Reading the mutations in a minibinder against ribosome hibernation promoting factor

The starting design is a 74-residue minibinder that lays its second strand along a loop of the target, ribosome hibernation promoting factor from Xanthomonadales, while its second and third helices meet the start of a target helix. Every structure and binding effect here is computed, and none is measured.

Target sequence: MQIQISGQHIQVTPALRERVEQQIGRFERLFDNITGLDVVLSVDKAEHKAGGTLHCSGTRLHAEGHARLQDGTISDRMYAAIDEMVTKLADQLKKHKEKLKDHHNAEGREARAAVE

Starting binder: MKKKKAKKIIKKLAKEVKKLGGKLTGEPKFYEDSVEIRDKNGNLWLFYIEDLEKYEENPEELKKLFEEEYKKNQ

Structure prediction before any mutation:
Amino acid sequence: MQIQISGQHIQVTPALRERVEQQIGRFERLFDNITGLDVVLSVDKAEHKAGGTLHCSGTRLHAEGHARLQDGTISDRMYAAIDEMVTKLADQLKKHKEKLKDHHNAEGREARAAVE
Amino acid sequence: MKKKKAKKIIKKLAKEVKKLGGKLTGEPKFYEDSVEIRDKNGNLWLFYIEDLEKYEENPEELKKLFEEEYKKNQ
Repeated sequence: MQIQISGQHIQVTPALRERVEQQIGRFERLFDNITGLDVVLSVDKAEHKAGGTLHCSGTRLHAEGHARLQDGTISDRMYAAIDEMVTKLADQLKKHKEKLKDHHNAEGREARAAVE
Repeated sequence: MKKKKAKKIIKKLAKEVKKLGGKLTGEPKFYEDSVEIRDKNGNLWLFYIEDLEKYEENPEELKKLFEEEYKKNQ
């Protein structure tokens, strides 16, 4: 899988890259045919944004996570944006997988040679 | 105190960034679990305090990763 991470008004640090890569492991467990992920991390005033485009064979999924400054108790602004982006992409992949799972259970054991 | 420890680590990281040709120029802004600092280009450097502790424990590995990431973004 090819991963491209860039920043707009934010430096992509090893920690931010690690967060993205750690969350991406969830995608690989959902689908075997993920070819790439393009991530843009951005900051505009008090808003942190993570936009991701996931490339699967024949499918392109896009989601965005947003976070604003919260109270002083928790400040996971960019991590929260990354996590939201990944969660939305995972939900889209899960829905796609569930559709395939329902059809494959009905077709069962043979993809081409048998009609049950 | 996590904040006091974070200031110490941030000063070390600022020196490492300077060695790479960058410069952290703004005042650090501290939040409950993170620190934000601007560099000379206006880009935000965001450090989570737990990640800063990892840098302190494994500085050579993280230094190499920083060098690679910083060069990619220049």

Binder Leu44 makes backbone hydrogen bonds with target His9 and Gln11. Binder Leu65, Phe66 and Glu69 gather around target Pro14, and Glu69 also forms a salt bridge with target Arg17. Binder Tyr48 rests against target Asp76 and Tyr79. All mutations are in the binder, and each mutant is compared with the baseline, the best design so far.

The first mutant combines p.Arg38Glu, p.Leu46Ala, p.Leu52Pro and p.Asn73Tyr. Of the two designs, the baseline is by far the better predicted binder. The mutant has no reliable pose, so any explanation is inferred from the old contacts. Leu46 only grazes target Thr13, His48 and Met78, but alanine could leave a cavity. Position 52 has no steady target contact, yet proline there could disrupt the second helix.

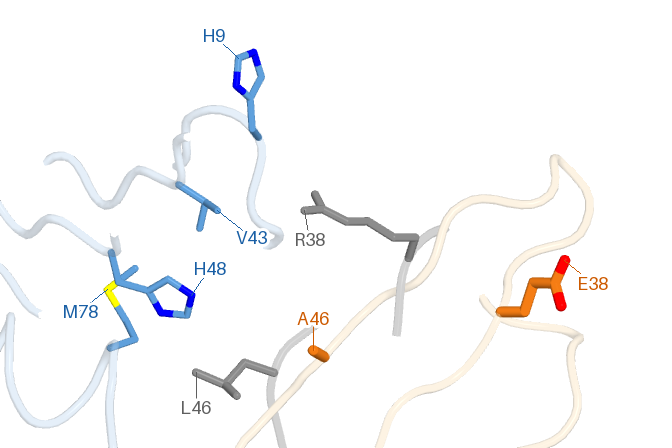
p.Leu46Ala and p.Arg38Glu laid onto the baseline pose near target His9, Val43, His48 and Met78, with old side chains gray, new ones orange and target residues blue. Each close-up shows one of several predicted models, with close polar atoms joined by dashes; the discussion ignores those that don't recur across predictions.

With p.Arg38Gln, p.Asp39Ser, p.Leu46Val and p.Phe66Leu, the calculation suggests poorer binding. The placement of the binder becomes uncertain. Arg38 lies at the fringe of target His9 and Val43, and Phe66 packs against target Pro14. Both leucine at 66 and valine at 46 stay hydrophobic but shrink, which might loosen the fit.

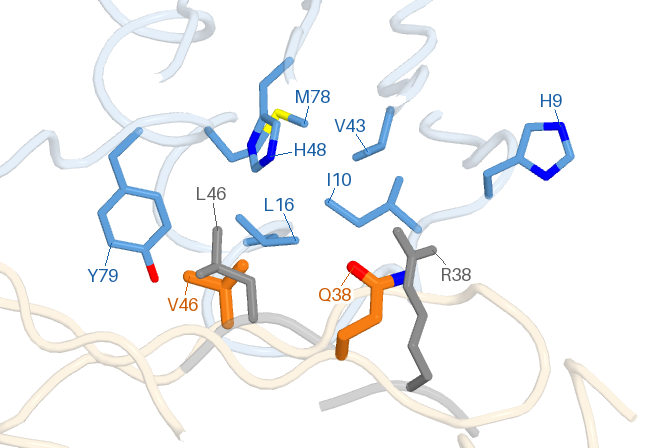
p.Leu46Val and p.Arg38Gln near target His9, Ile10, Val43 and Met78.

Next come p.Glu69Thr, p.Tyr70Ile, p.Lys72Ser and p.Asn73Asp. Their predicted effect on binding is strongly unfavorable, and no dependable pose emerges. Removing Lys72 should relieve a like-charge pairing with target Arg17, but threonine cannot replace Glu69's salt bridge to that arginine. Aspartate also puts a charge where Asn73 meets hydrophobic target Val12.

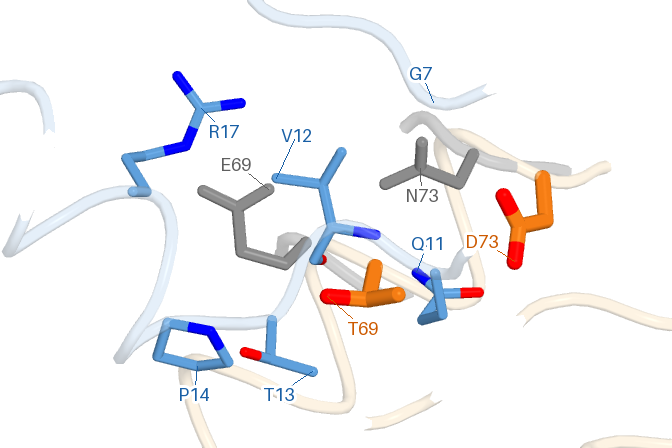
p.Glu69Thr and p.Asn73Asp overlaid on the baseline pose near target Val12, Pro14 and Arg17.

Between the baseline and a mutant with p.Ser34Asp, p.Leu46Ile, p.Asp51Ser and p.Glu69Leu, the prediction heavily favors the baseline. The mutant cannot be placed with confidence. Leucine at 69 offers carbon for packing but no charge for target Arg17. Ser34's hydrogen bond to target Ser75 and Asp51's to target Tyr79 are also at risk.

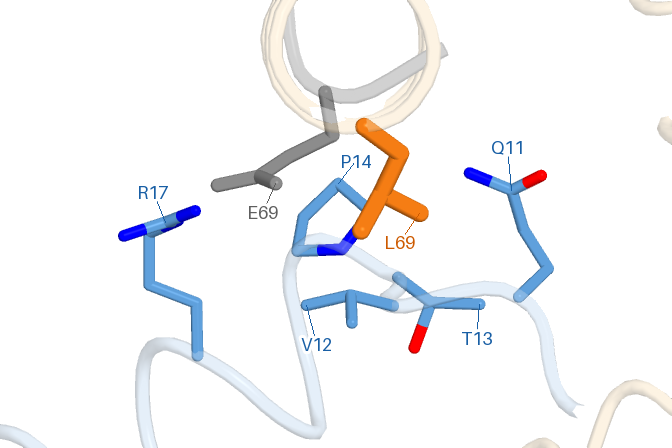
p.Glu69Leu superimposed on the baseline pose beside target Pro14 and Arg17.

Modelling p.Glu36Gln, p.Leu44Ala, p.Glu69Ala and p.Asn73Gly suggests much poorer binding. There is no trustworthy pose, but the chemistry is suggestive: neutralizing Glu36 and Glu69 removes the partners of target Arg77 and Arg17. Alanine at 44 can still make backbone hydrogen bonds, though it lacks leucine's reach toward target Ile10 and Val43.

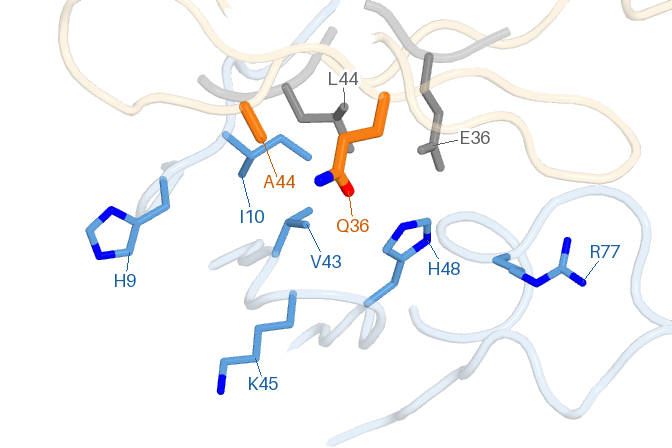
p.Leu44Ala and p.Glu36Gln near target Ile10, Val43 and Arg77.

For p.Glu32Thr, p.Tyr48Arg, p.Phe66Leu and p.Tyr70Phe, the predicted net effect is about nil, so the baseline stays. Arg48 keeps packing on target Tyr79 and forms a salt bridge with target Asp76, but lacks the tyrosine's hydrogen bonds to the target backbone. Leu66 still covers target Pro14, so that substitution looks tolerable. Elsewhere, binder Tyr31 picks up target Ile74, while Leu44 loses target Val43 and Asn73 loses target Val12. Gains and losses may simply cancel.

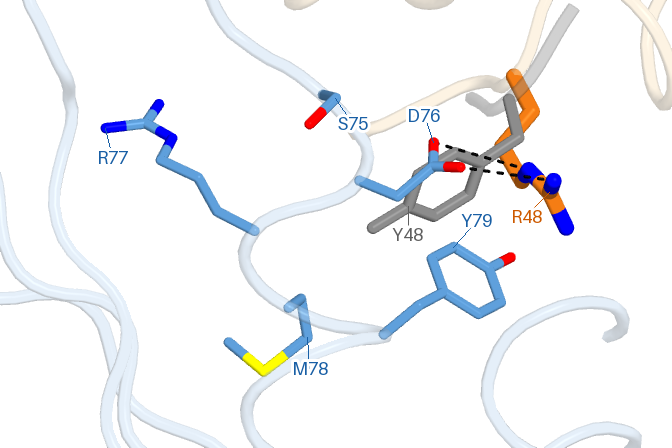
p.Tyr48Arg beside target Asp76, Met78 and Tyr79.

Set p.Leu46Met, p.Tyr48His, p.Phe66Met and p.Asn73Arg against the baseline, and the better predicted binder is the baseline. The mutant's pose is unresolved. Histidine is shorter than Tyr48 and may not reach the backbone of target Met78 and Tyr79. Arginine at 73 also adds positive charge beside target Val12, in a region already holding target Arg17.

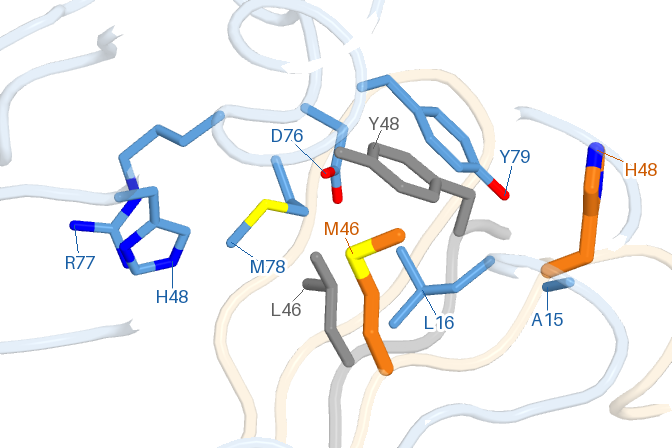
p.Leu46Met and p.Tyr48His near target Leu16, Met78 and Tyr79.

Modelling p.Thr25Val, p.Ser34Tyr, p.Asp51Met and p.Leu62Ile suggests much better binding, and this mutant becomes the baseline. Met51 gives up aspartate's hydrogen bond to target Tyr79 and packs on target Pro14 as well as Ala15. A flexible, nonpolar side chain plausibly suits that exposed hydrophobic patch better than a carboxylate. Tyr34 trades serine's hydrogen bond to target Ser75 for one to Arg77, and lies against target Asp76.

Around them, binder Tyr48 gains target Ala15 and Leu16 while losing its hydrogen bond to the Tyr79 backbone, and Glu69 gains target Thr13. Val25 and Ile62 make no steady target contact. Positions 34 and 51 are the likelier contributors, but neither is tested alone.

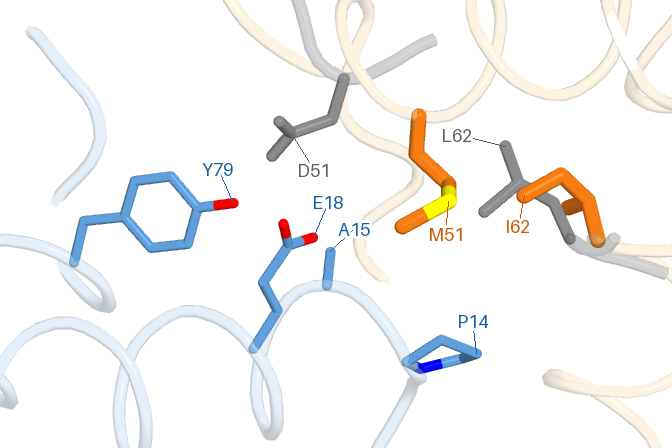
p.Asp51Met and p.Leu62Ile near target Pro14, Ala15, Glu18 and Tyr79.

Now take p.Lys3Arg, p.Val17Leu, p.Leu20Ile and p.Pro28Leu. The predicted effect is favorable, and these are carried forward too. All sit in the binder's first helix or a loop, with no steady target contact before or after, and binder Leu46 even loses its packing on target Met78. The contacts do not explain the gain; a change in the binder's own packing is one possibility.

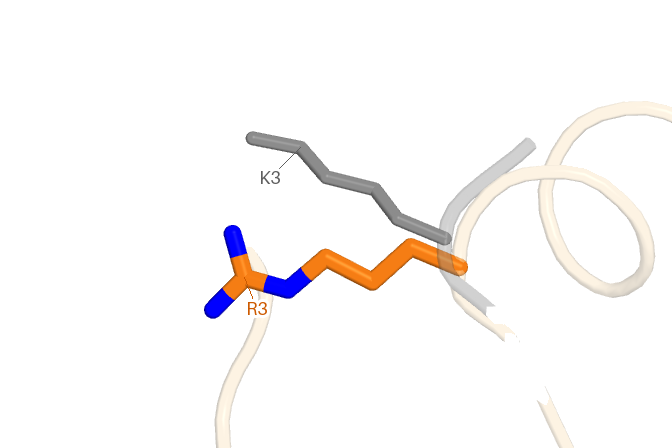
p.Lys3Arg, with no target residue close enough to draw.

Comparing p.Asp33Met, p.Glu50Val, p.Leu65Gln and p.Tyr70Arg with this baseline, the prediction favors the baseline by a wide margin. No convincing pose is found. Positions 33 and 50 have no steady target contact, whereas Leu65 covers target Pro14 and Tyr70 now packs on target Gln11. A polar amide is probably a poor match for the proline ring, and arginine removes the aromatic surface at 70.

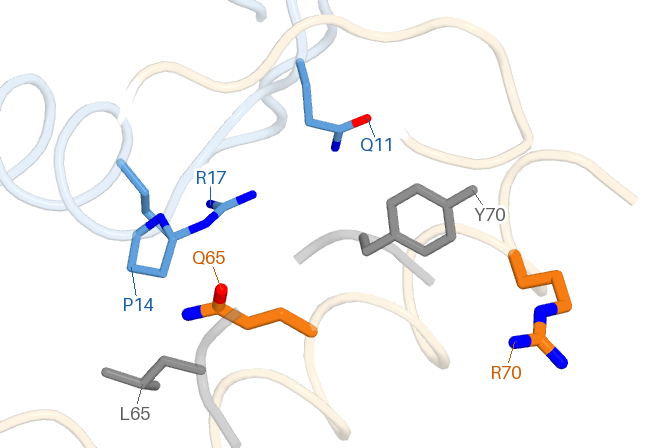
p.Leu65Gln and p.Tyr70Arg laid onto the baseline pose near target Gln11, Pro14 and Arg17.

With p.Asp33Thr, p.Tyr34Ala, p.Asn43Glu and p.Phe66Asn, the calculation points to far poorer binding. The pose is again uncertain. In this baseline Tyr34 only brushes target Leu69, Asp76 and Arg77, so its loss need not be the cause. Asparagine at 66 takes hydrophobic cover from target Thr13 and Pro14, while glutamate at 43 puts a charge against target His9 and Ile10.

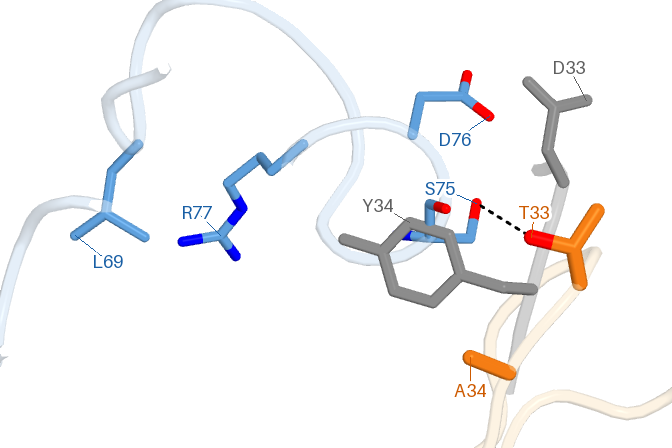
p.Asp33Thr and p.Tyr34Ala near target Leu69, Asp76 and Arg77.

Another mutant carries p.Leu44Val, p.Leu46Phe, p.Leu65Tyr and p.Tyr70Met. Its predicted effect is strongly unfavorable, with no well-defined pose. These side chains remain largely hydrophobic, so shape may be the issue. Valine shortens Leu44's reach to target Ile10 and Val43, while the new rings at 46 and 65 may crowd target Ile10 and Pro14.

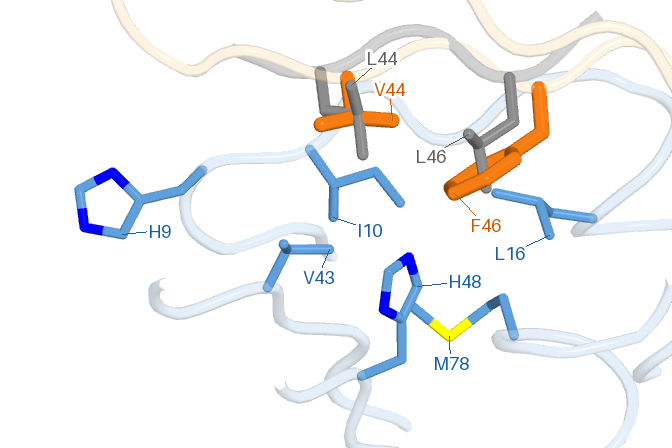
p.Leu46Phe and p.Leu44Val near target Ile10, Leu16, Val43 and Met78.

Of the baseline and a mutant with p.Arg38His, p.Asn43Val, p.Leu44Tyr and p.Tyr48Trp, the baseline is expected to bind far better. The model cannot settle on a placement for the mutant. Tyrosine at 44 must fit leucine's space against target Ile10 and Val43, and tryptophan at 48 must fit among target Ala15, Leu16 and Tyr79. Either could be too bulky.

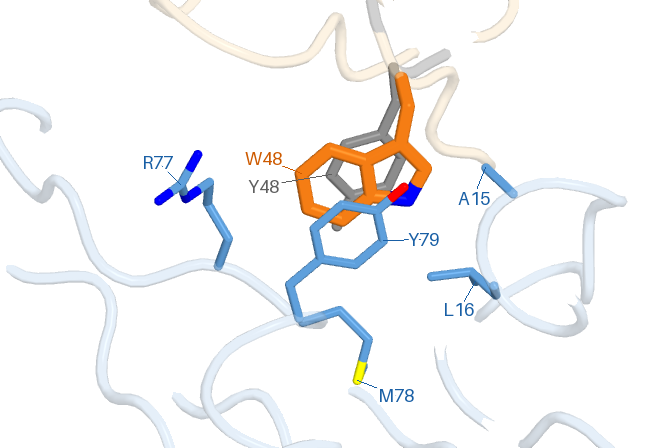
p.Tyr48Trp overlaid on the baseline pose among target Ala15, Leu16 and Tyr79.

Modelling p.Lys18Ala, p.Ile20Asn, p.Tyr31Glu and p.Val35Ile suggests poorer binding. None of these positions holds a steady target contact in either design, and binder Glu32 actually gains packing on target Ser75, so the interface offers no clear reason. Replacing hydrophobic Ile20 with asparagine might unsettle the binder's fold.

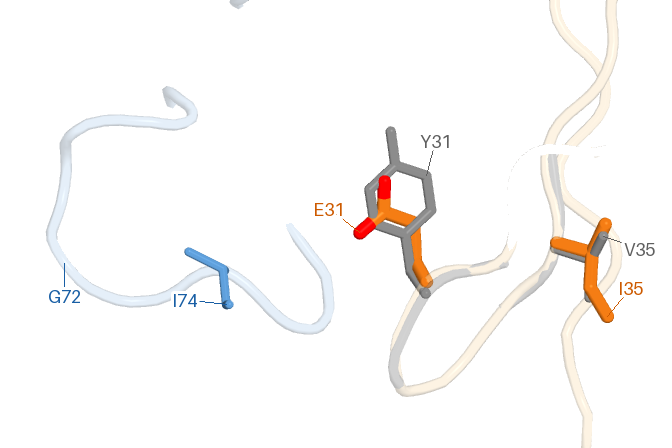
p.Tyr31Glu and p.Val35Ile near target Gly72 and Ile74.

For p.Tyr31Gln, p.Trp45Gln, p.Lys54His and p.Glu69Gln, the predicted effect is very unfavorable. No reliable pose remains. Glutamine at 45 lacks the broad ring that lies on target Gln11 and Thr13. Mostly neutral histidine is a weak substitute in Lys54's salt bridge to target Glu18, and glutamine at 69 keeps glutamate's shape without the charge that pairs with target Arg17.

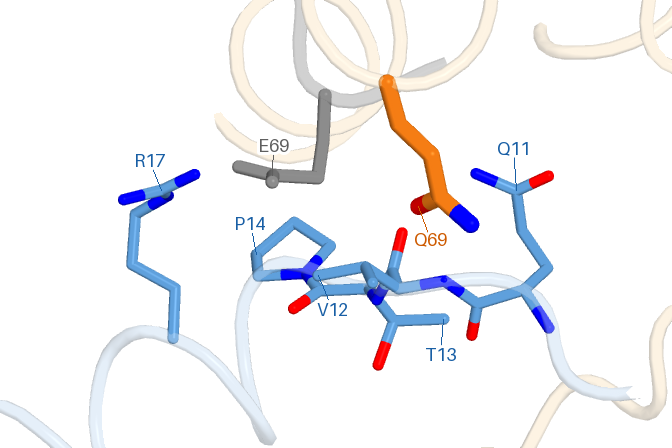
p.Glu69Gln superimposed on the baseline pose near target Val12, Thr13 and Arg17.

Weighing p.Tyr34Trp, p.Leu65Val, p.Glu69Lys and p.Tyr70Val against the baseline, the much better predicted binder is the baseline. The mutant's position on the target is unclear. Lysine at 69 would turn attraction to target Arg17 into repulsion. The valines offer less surface to target Pro14 and Gln11, and their branching is less comfortable in a helix.

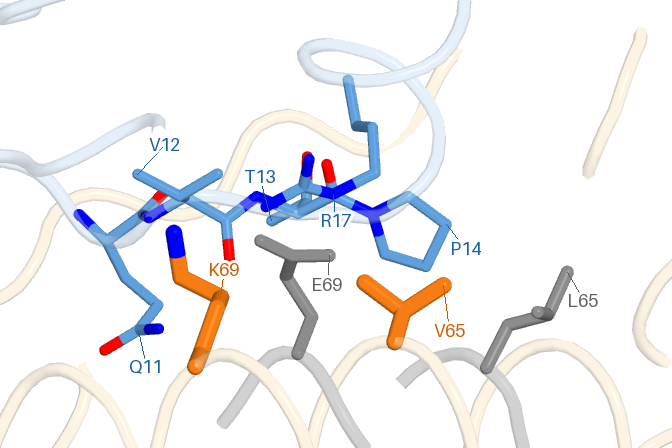
p.Glu69Lys and p.Leu65Val laid onto the baseline pose near target Pro14 and Arg17.

The best design overall carries p.Lys3Arg, p.Val17Leu, p.Leu20Ile, p.Thr25Val, p.Pro28Leu, p.Ser34Tyr, p.Asp51Met and p.Leu62Ile. It is predicted to bind far better than the starting design, and its interface is modelled with confidence.

Final binder: MKRKKAKKIIKKLAKELKKIGGKLVGELKFYEDYVEIRDKNGNLWLFYIEMLEKYEENPEEIKKLFEEEYKKNQ

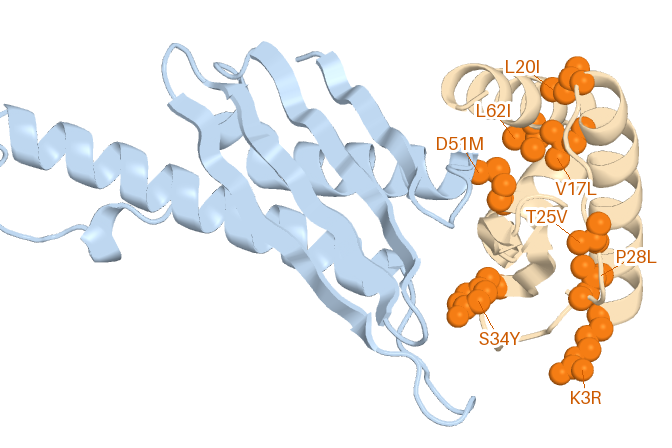
The whole final complex, with the target pale blue, the binder pale orange and side chains that differ from the start as orange spheres.

Since the mutations always come in groups, what this target wants has to be inferred from patterns. The predictions favor a binder strand paired with the backbone of target His9 and Gln11, with leucines at binder 44 and 46 against target Ile10, Asn43 alongside, and Trp45 over target Gln11 and Thr13. They favor nonpolar cover for target Pro14 and Ala15, supplied by binder Met51, Leu65 and Phe66, with leucine apparently acceptable at 66. Binder 48 suits a side chain that can lie along target Tyr79, either tyrosine or possibly arginine, and 70 suits an aromatic ring.

For charge, the predictions favor glutamate at binder 69 opposite target Arg17, since every mutant replacing it fares much worse, and the best design also pairs Lys54 with target Glu18. The changes to avoid are losing or reversing those charges, putting polar side chains at 65 or 66, and reshaping the leucines at 44, 46 and 65, even with other hydrophobic residues.